Student: The target is the ferredoxin component of dicamba O-demethylase from Stenotrophomonas maltophilia: MPQITVVNQSGEESSVEASEGRTLMEVIRDSGFDELLALCGGCCSCATCHVHIDPAFMDKLPEMSEDENDLLDSSDHRNEYSRLSCQIPVTGALEGIKVTIAQED

The starting antibody Fv is: VH: EVQLVQSGAEVKKPGSSVKVSCKASGYSLKKSLVSWVRQAPGQGLEWMGVIVAFNSTTNYAQKFQGRVTITADESTSTAYMELSSLRSEDTAVYYCARQHLMKPSSGIYWGQGTLVTVSS VL: NFMLTQPHSVSESPGKTVTISCTRSSGSIRSKLVQWYQQRPGSAPTTVIYEGTKRPSGVPDRFSGSIDSSSNSASLTISGLKTEDEADYYCQSFDYSLDSWVFGGGTKLTVL

The two are predicted to dock like this:
Amino acid sequence: MPQITVVNQSGEESSVEASEGRTLMEVIRDSGFDELLALCGGCCSCATCHVHIDPAFMDKLPEMSEDENDLLDSSDHRNEYSRLSCQIPVTGALEGIKVTIAQED
Amino acid sequence: EVQLVQSGAEVKKPGSSVKVSCKASGYSLKKSLVSWVRQAPGQGLEWMGVIVAFNSTTNYAQKFQGRVTITADESTSTAYMELSSLRSEDTAVYYCARQHLMKPSSGIYWGQGTLVTVSS
Amino acid sequence: NFMLTQPHSVSESPGKTVTISCTRSSGSIRSKLVQWYQQRPGSAPTTVIYEGTKRPSGVPDRFSGSIDSSSNSASLTISGLKTEDEADYYCQSFDYSLDSWVFGGGTKLTVL
Repeated sequence: MPQITVVNQSGEESSVEASEGRTLMEVIRDSGFDELLALCGGCCSCATCHVHIDPAFMDKLPEMSEDENDLLDSSDHRNEYSRLSCQIPVTGALEGIKVTIAQED
Repeated sequence: EVQLVQSGAEVKKPGSSVKVSCKASGYSLKKSLVSWVRQAPGQGLEWMGVIVAFNSTTNYAQKFQGRVTITADESTSTAYMELSSLRSEDTAVYYCARQHLMKPSSGIYWGQGTLVTVSS
Repeated sequence: NFMLTQPHSVSESPGKTVTISCTRSSGSIRSKLVQWYQQRPGSAPTTVIYEGTKRPSGVPDRFSGSIDSSSNSASLTISGLKTEDEADYYCQSFDYSLDSWVFGGGTKLTVL
């Protein structure tokens, strides 16, 4: 199971063990990071899961869909490393990735 | 600029179903979380359920599980709430409410409400 | 699951200040999950406070929200009361055990 580093909105880092077959959103949420509140009325796959991905890992991620791109364009905190964590499955290729929770809009 | 327009009032008999529509304008429905809330006469607000239009995921309040179905049609920017097996206690104003998935700061916009009257 | 308890009614004179409480019966109240809605008679609700303390654009700064962890409650405070503030007010929070939003019972504000 890959180890990932989650950076919260205050800049604090935590190491988290991530099960393959889950999304980054599920791992971060279930590890108690309240700032990534995918609370779409209790839906587990809420798209409000905006993170900034470690630049070294951008080429290891699935392609961003048109819908994901359009949704991210709504955020004032979008940068070139922005992804929706609900769209990123955990794989062994993500070992050591740093994931930063974006500020809220 | 963001507007939610709901379908008109309906009168229904017990045992039937009602389907209320909620048409969004000024934005893509795909960027929205749409909730349904009702208010019986003289009563407070009661949350019924939600749809996340991005992936069509729904969640329903336990009270309505099995009777409510919430759907969305992106091509028409319209969300729907269908409530079946109607009873007189289901007489209420039904609201849709929309929240932007990325910008909770933009607030929640409400439709004008749809009165559903269930009587024999 | 939990309940959000609000006073049934409150009243106060124009120009004065009123505070409406919203007490969560179990589990910690969390600012990021608290909203307040205003509903004037015959109208749809509108949001006056989100994330416990923040005002949407267009809401006057005489509306404020707060959280008191020790009493497990949220409060809506309206200063400089105007007759147009006469309305029903609802708090809302999220129930993780049911993955559902919960409304308080509502408070009728009368401005005399």

Where do they meet?

Tutor: The structures and outcomes here are all computed, with no binding measured. Numbering is sequential along each chain, and residues without a VH or VL label are the target's. The Fv covers the glycine- and cysteine-rich stretch around C40 and a helical patch around L71, with salt bridges to D34, D67 and E104.

Student: VH L101 rests on L71, and VL D99 grazes G41 and G42. What is expected of VH L101→H + VL D99→S?

Tutor: Probably diminished binding. No reliable pose emerges, so contacts cannot explain it.

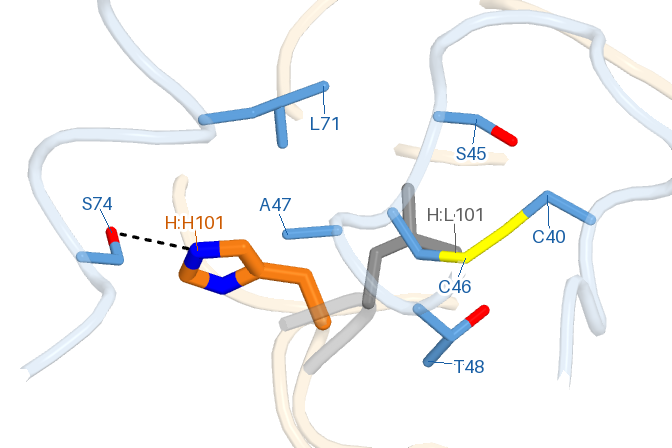
VH L101→H near T48 and L71, with the old side chain gray, the new orange and target residues blue. In every panel, a dashed line is a polar contact in that particular model; a bond that most other predictions lack is treated as absent in the text.

Student: VL R30 forms a salt bridge with D34. How does affinity change with VH L101→A + VL R30→S?

Tutor: Predicted affinity rises, making this the parent sequence. The alanine still meets L71 and the salt bridge goes, while VH S105 gains a backbone hydrogen bond with D105 and VL Y96 reaches L37. The loops may settle better, through either mutation.

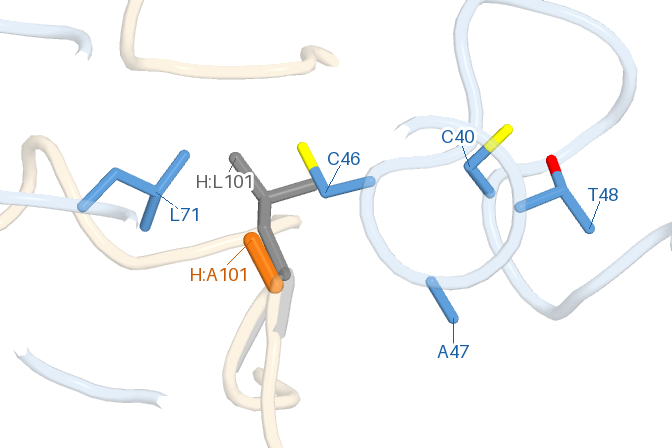
VH L101→A near A47, T48 and L71.

Student: VL Y96 lies against L37, while VL S100 has no steady partner. Is VL Y96→I + VL S100→T a downgrade?

Tutor: No, a lateral move in the prediction, so the parent sequence stays. Isoleucine keeps L37 and threonine grazes C43. The pose shifts, and gains around C44 may offset losses at S74 and L84.

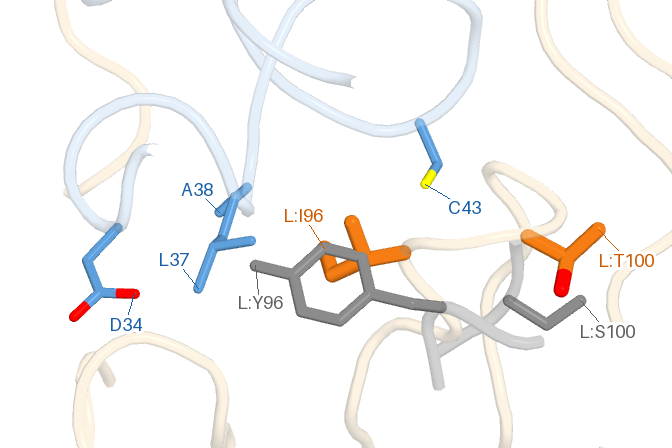
VL Y96→I + VL S100→T near L37 and C43.

Student: VH L33 now only brushes C40. Does VH L33→I weaken binding?

Tutor: No, predicted binding strengthens slightly, and the mutation is kept. Isoleucine packs against C40 and C44, so branching nearer the backbone may suit this loop.

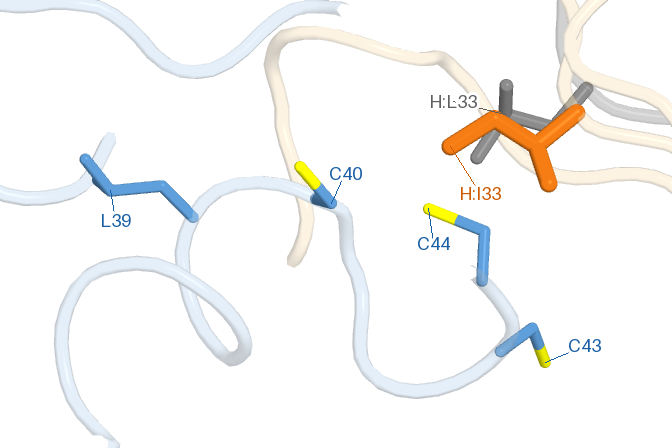
VH L33→I near C40, C43 and C44.

Student: VL Y96 now hydrogen-bonds to D34 and touches L37, VL S100 remains free, and VL W101 covers G42 and C43. Should I prioritize VL Y96→I + VL S100→T + VL W101→A?

Tutor: Yes, modelled binding rises slightly, giving a new parent sequence. Isoleucine meets R29 and L37, the other two graze C44, and VL F94 gains G42 and C43. Removing tryptophan may make room for that phenylalanine, though it is not tested alone.

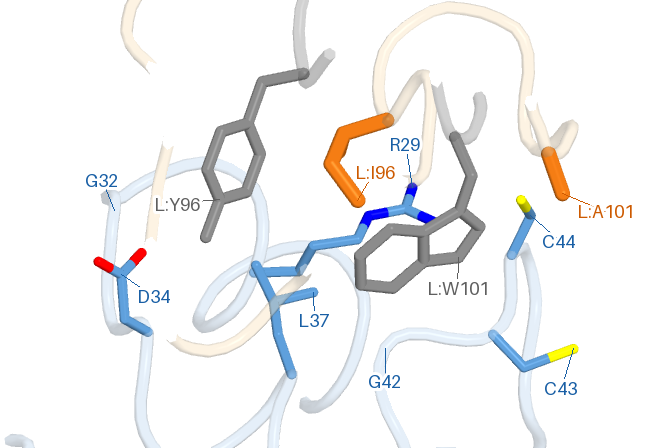
VL Y96→I + VL W101→A near R29, L37 and C44.

Student: VH I33 now sits on C43, and VH Q99 skims G41. Is VH I33→L + VH Q99→A favourable?

Tutor: No, it is predicted to be unfavourable. The pose shifts, with leucine on L39 and C40 and alanine barely reaching L39. This fits a preference for isoleucine, but either mutation could contribute.

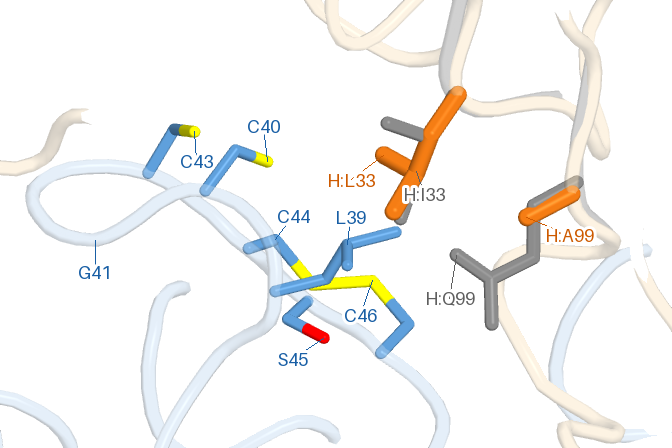
VH I33→L + VH Q99→A near L39, C40 and C43.

Student: VH K30 pairs with D67, VH A101 touches T48 and L71, and VH P104 meets E104. What should I expect from VH K30→H + VH A101→K + VH P104→L?

Tutor: Weaker predicted binding. Histidine hydrogen-bonds to D67, lysine to the C46 backbone, and leucine meets L39 and A47. These may not repay losing the salt bridge and alanine's backbone hydrogen bond to T48.

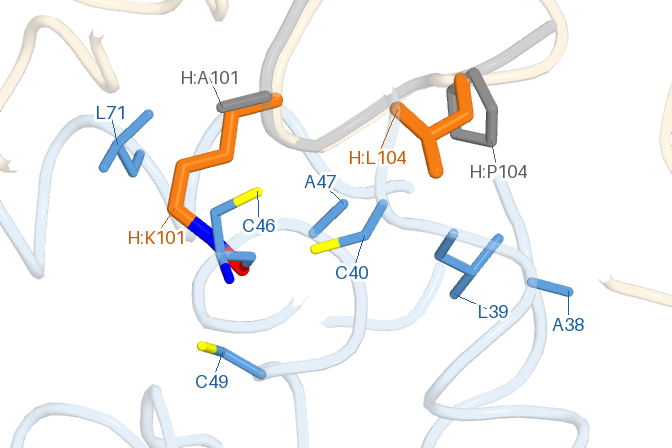
VH A101→K + VH P104→L near L39, C46 and L71.

Student: VH N55 hardly reaches A47 and Q87. Describe the affinity change for VH N55→M.

Tutor: Predicted affinity holds steady, and the mutation is not kept. Methionine finds C86, but the pose shifts and VH F54 loses A47, apparently an even trade.

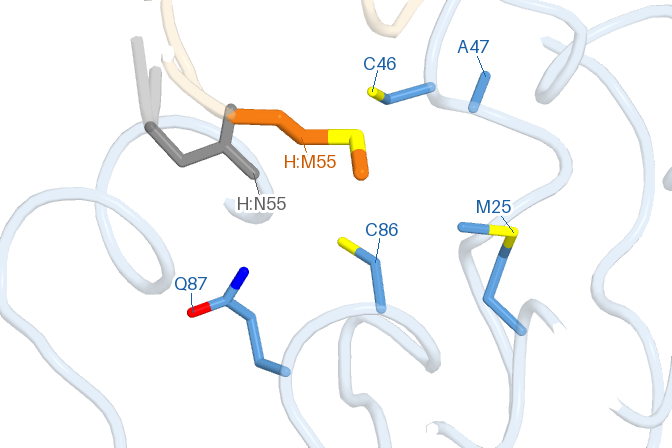
VH N55→M near A47, C86 and Q87.

Student: VH S105 hydrogen-bonds to the D105 backbone, while VL D99 pairs with R29 and touches C44. Is VH S105→H + VL D99→Y a step down?

Tutor: Yes, a predicted downgrade. Histidine only brushes A38, while tyrosine hydrogen-bonds to R29 and covers C43 and C44. Losing the charge pair or the backbone bond may outweigh that packing.

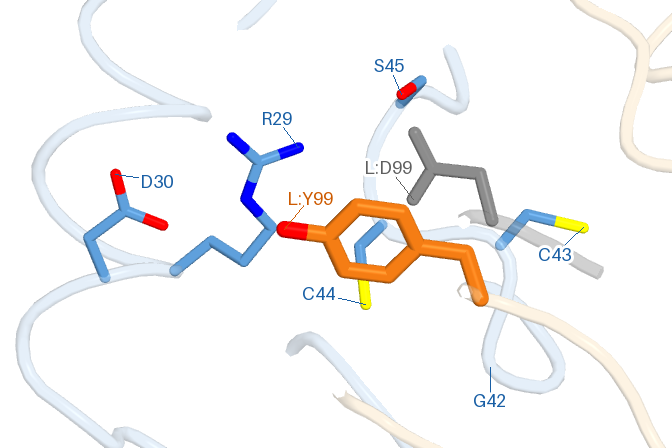
VL D99→Y near R29, C43 and C44.

Student: VL K32 touches A38, and VL E51 sits near the like-charged E104. Does VL K32→A + VL E51→D weaken binding?

Tutor: In the prediction, it does. Alanine has no lasting contact and aspartate stays near E104, so packing is lost, probably without relieving the repulsion.

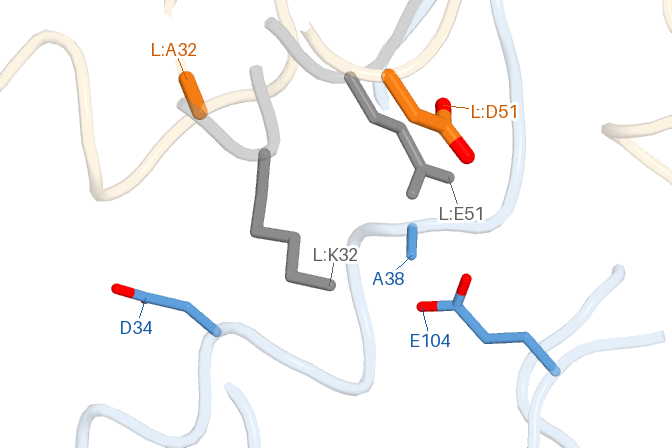
VL K32→A + VL E51→D near A38 and E104.

Student: VH K103 lies against S74 and D105, hydrogen-bonding to the S74 backbone. Is VH K103→T worth prioritizing?

Tutor: No, computed binding falls. Threonine keeps only D105, and VH K31 also loses its bond to S74. Lysine's reach and positive charge likely suit this acidic edge.

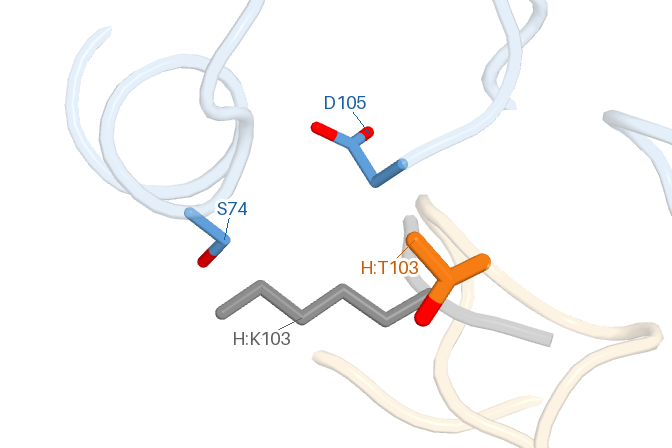
VH K103→T near S74 and D105.

Student: VH N55 skims A47 and Q87, VH A101 meets T48 and L71, and framework VL Y50 grazes E104. Does VH N55→T + VH A101→M + VL Y50→N help?

Tutor: It is predicted to be neutral, so the parent sequence stands. Threonine rests on A47, methionine keeps T48 and L71, and asparagine has no steady contact. VH position 101 apparently tolerates a longer nonpolar side chain.

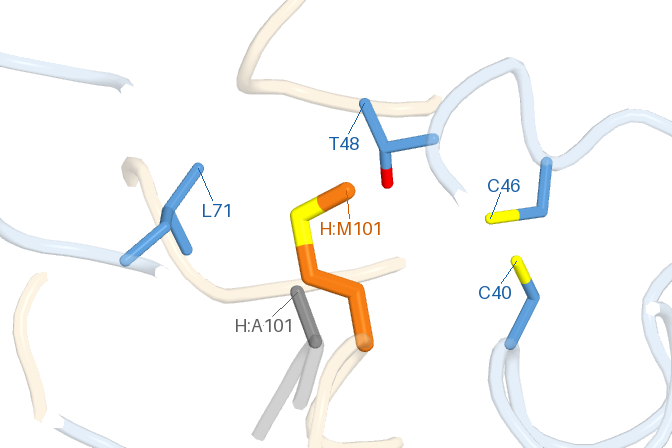
VH A101→M near T48 and L71.

Student: VH T57 brushes S45, VL K32 touches A38, and VL F94 covers G42 through C44. What is the outlook for VH T57→N + VL K32→R + VL F94→Y?

Tutor: Binding is expected to be unchanged, and none is carried forward. Asparagine still brushes S45, arginine hydrogen-bonds to Q9, and tyrosine to the G42 backbone. CDR-H3 losses at L71 and S74 may cancel the gains.

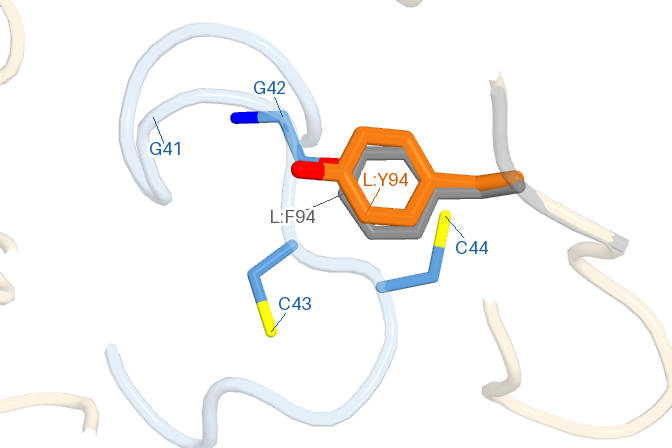
VL F94→Y near G42, C43 and C44.

Student: VH K30 pairs with D67, VH Q99 grazes G41, and VH A101 contacts T48 and L71. What happens to affinity with VH K30→H + VH Q99→H + VH A101→S?

Tutor: Predicted affinity falls sharply. In a shifted pose, the histidines touch D67 and C40 respectively, and serine meets A47. Losing both the salt bridge and alanine's contacts is a plausible cause.

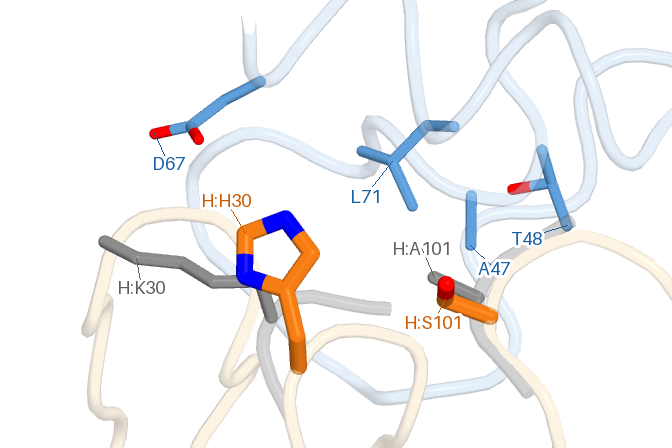
VH K30→H + VH A101→S near T48, D67 and L71.

Student: VH M102 nestles among H50, L71, L72, S74 and S75. Should VH M102→Y count as a downgrade?

Tutor: Yes, as modelled. Tyrosine hydrogen-bonds to H50, S75, D105 and the Q103 backbone, but leaves both leucines. Flexible hydrophobic packing seems worth more here than added polar bonds.

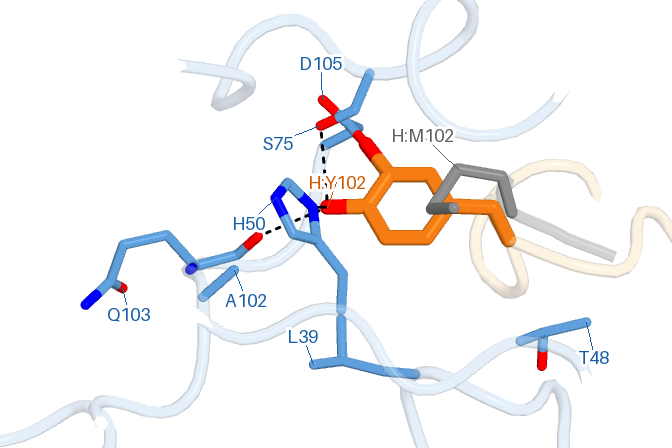
VH M102→Y near H50, S75 and D105.

Student: VH F54 contacts A47, D67, E68, L71, L84 and Q87, VH T57 skims S45, and VH K103 holds S74 and D105. Does VH F54→R + VH T57→H + VH K103→R weaken binding?

Tutor: Yes, the predicted loss is large. There is no dependable pose to inspect. Replacing a well-packed ring with a charge is a suspect, but is not isolated.

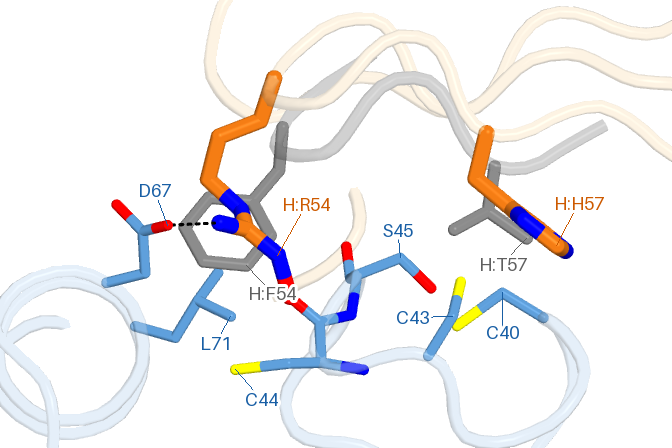
VH F54→R + VH T57→H near S45, D67 and L71, with the old binder laid onto the new pose.

Student: VH I33 touches C43, and VL F94 spans G42 through C44. Is VH I33→L + VL F94→Y a favourable change?

Tutor: No, the prediction is unfavourable. Leucine moves to C40 and tyrosine to C40 and G41, both leaving C43. Tyrosine appeared in a neutral design, so suspicion leans toward leucine or the combination.

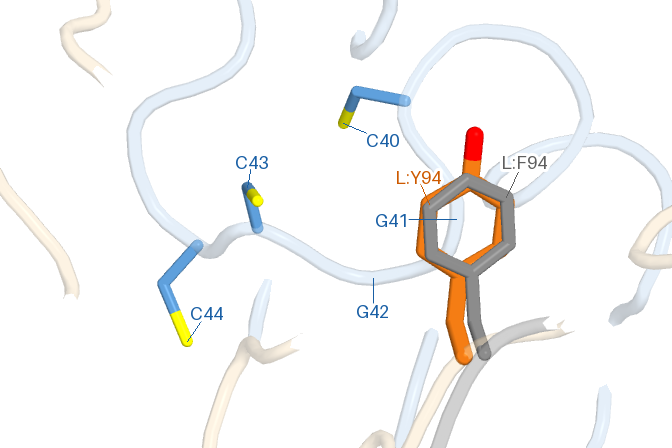
VL F94→Y near C40, G41 and C43.

Student: Which design is best overall?

Tutor: The one carrying VH L33→I + VH L101→A + VL R30→S + VL Y96→I + VL S100→T + VL W101→A: VH: EVQLVQSGAEVKKPGSSVKVSCKASGYSLKKSIVSWVRQAPGQGLEWMGVIVAFNSTTNYAQKFQGRVTITADESTSTAYMELSSLRSEDTAVYYCARQHAMKPSSGIYWGQGTLVTVSS VL: NFMLTQPHSVSESPGKTVTISCTRSSGSISSKLVQWYQQRPGSAPTTVIYEGTKRPSGVPDRFSGSIDSSSNSASLTISGLKTEDEADYYCQSFDISLDTAVFGGGTKLTVL

Its predicted binding is far better than the start's, with moderate confidence in the interface.

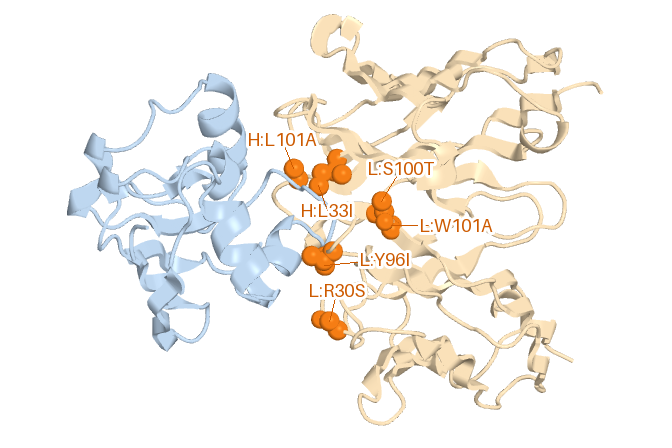
The final complex, target pale blue and binder pale orange, with side chains that differ from the start as orange spheres.

Student: What does this target want from a binder?

Tutor: The predictions favour nonpolar packing around L71, from aromatic VH F54, flexible VH M102 and VH A101, where methionine also seems tolerated. On the cysteine-rich loop they favour branched VH I33 and aromatic VL F94, with small VL A101 nearby.

Around these, they favour complementary charges, with VH K30 at D67, VH K103 by S74 and D105, VL K54 at E104 and VL D99 at R29.

Single mutations argue against tyrosine at VH 102 and threonine at VH 103. Less certainly, combined mutations argue against polar residues at VH 101, leucine at VH 33, arginine at VH 54, and giving up the salt bridges to D67 or R29.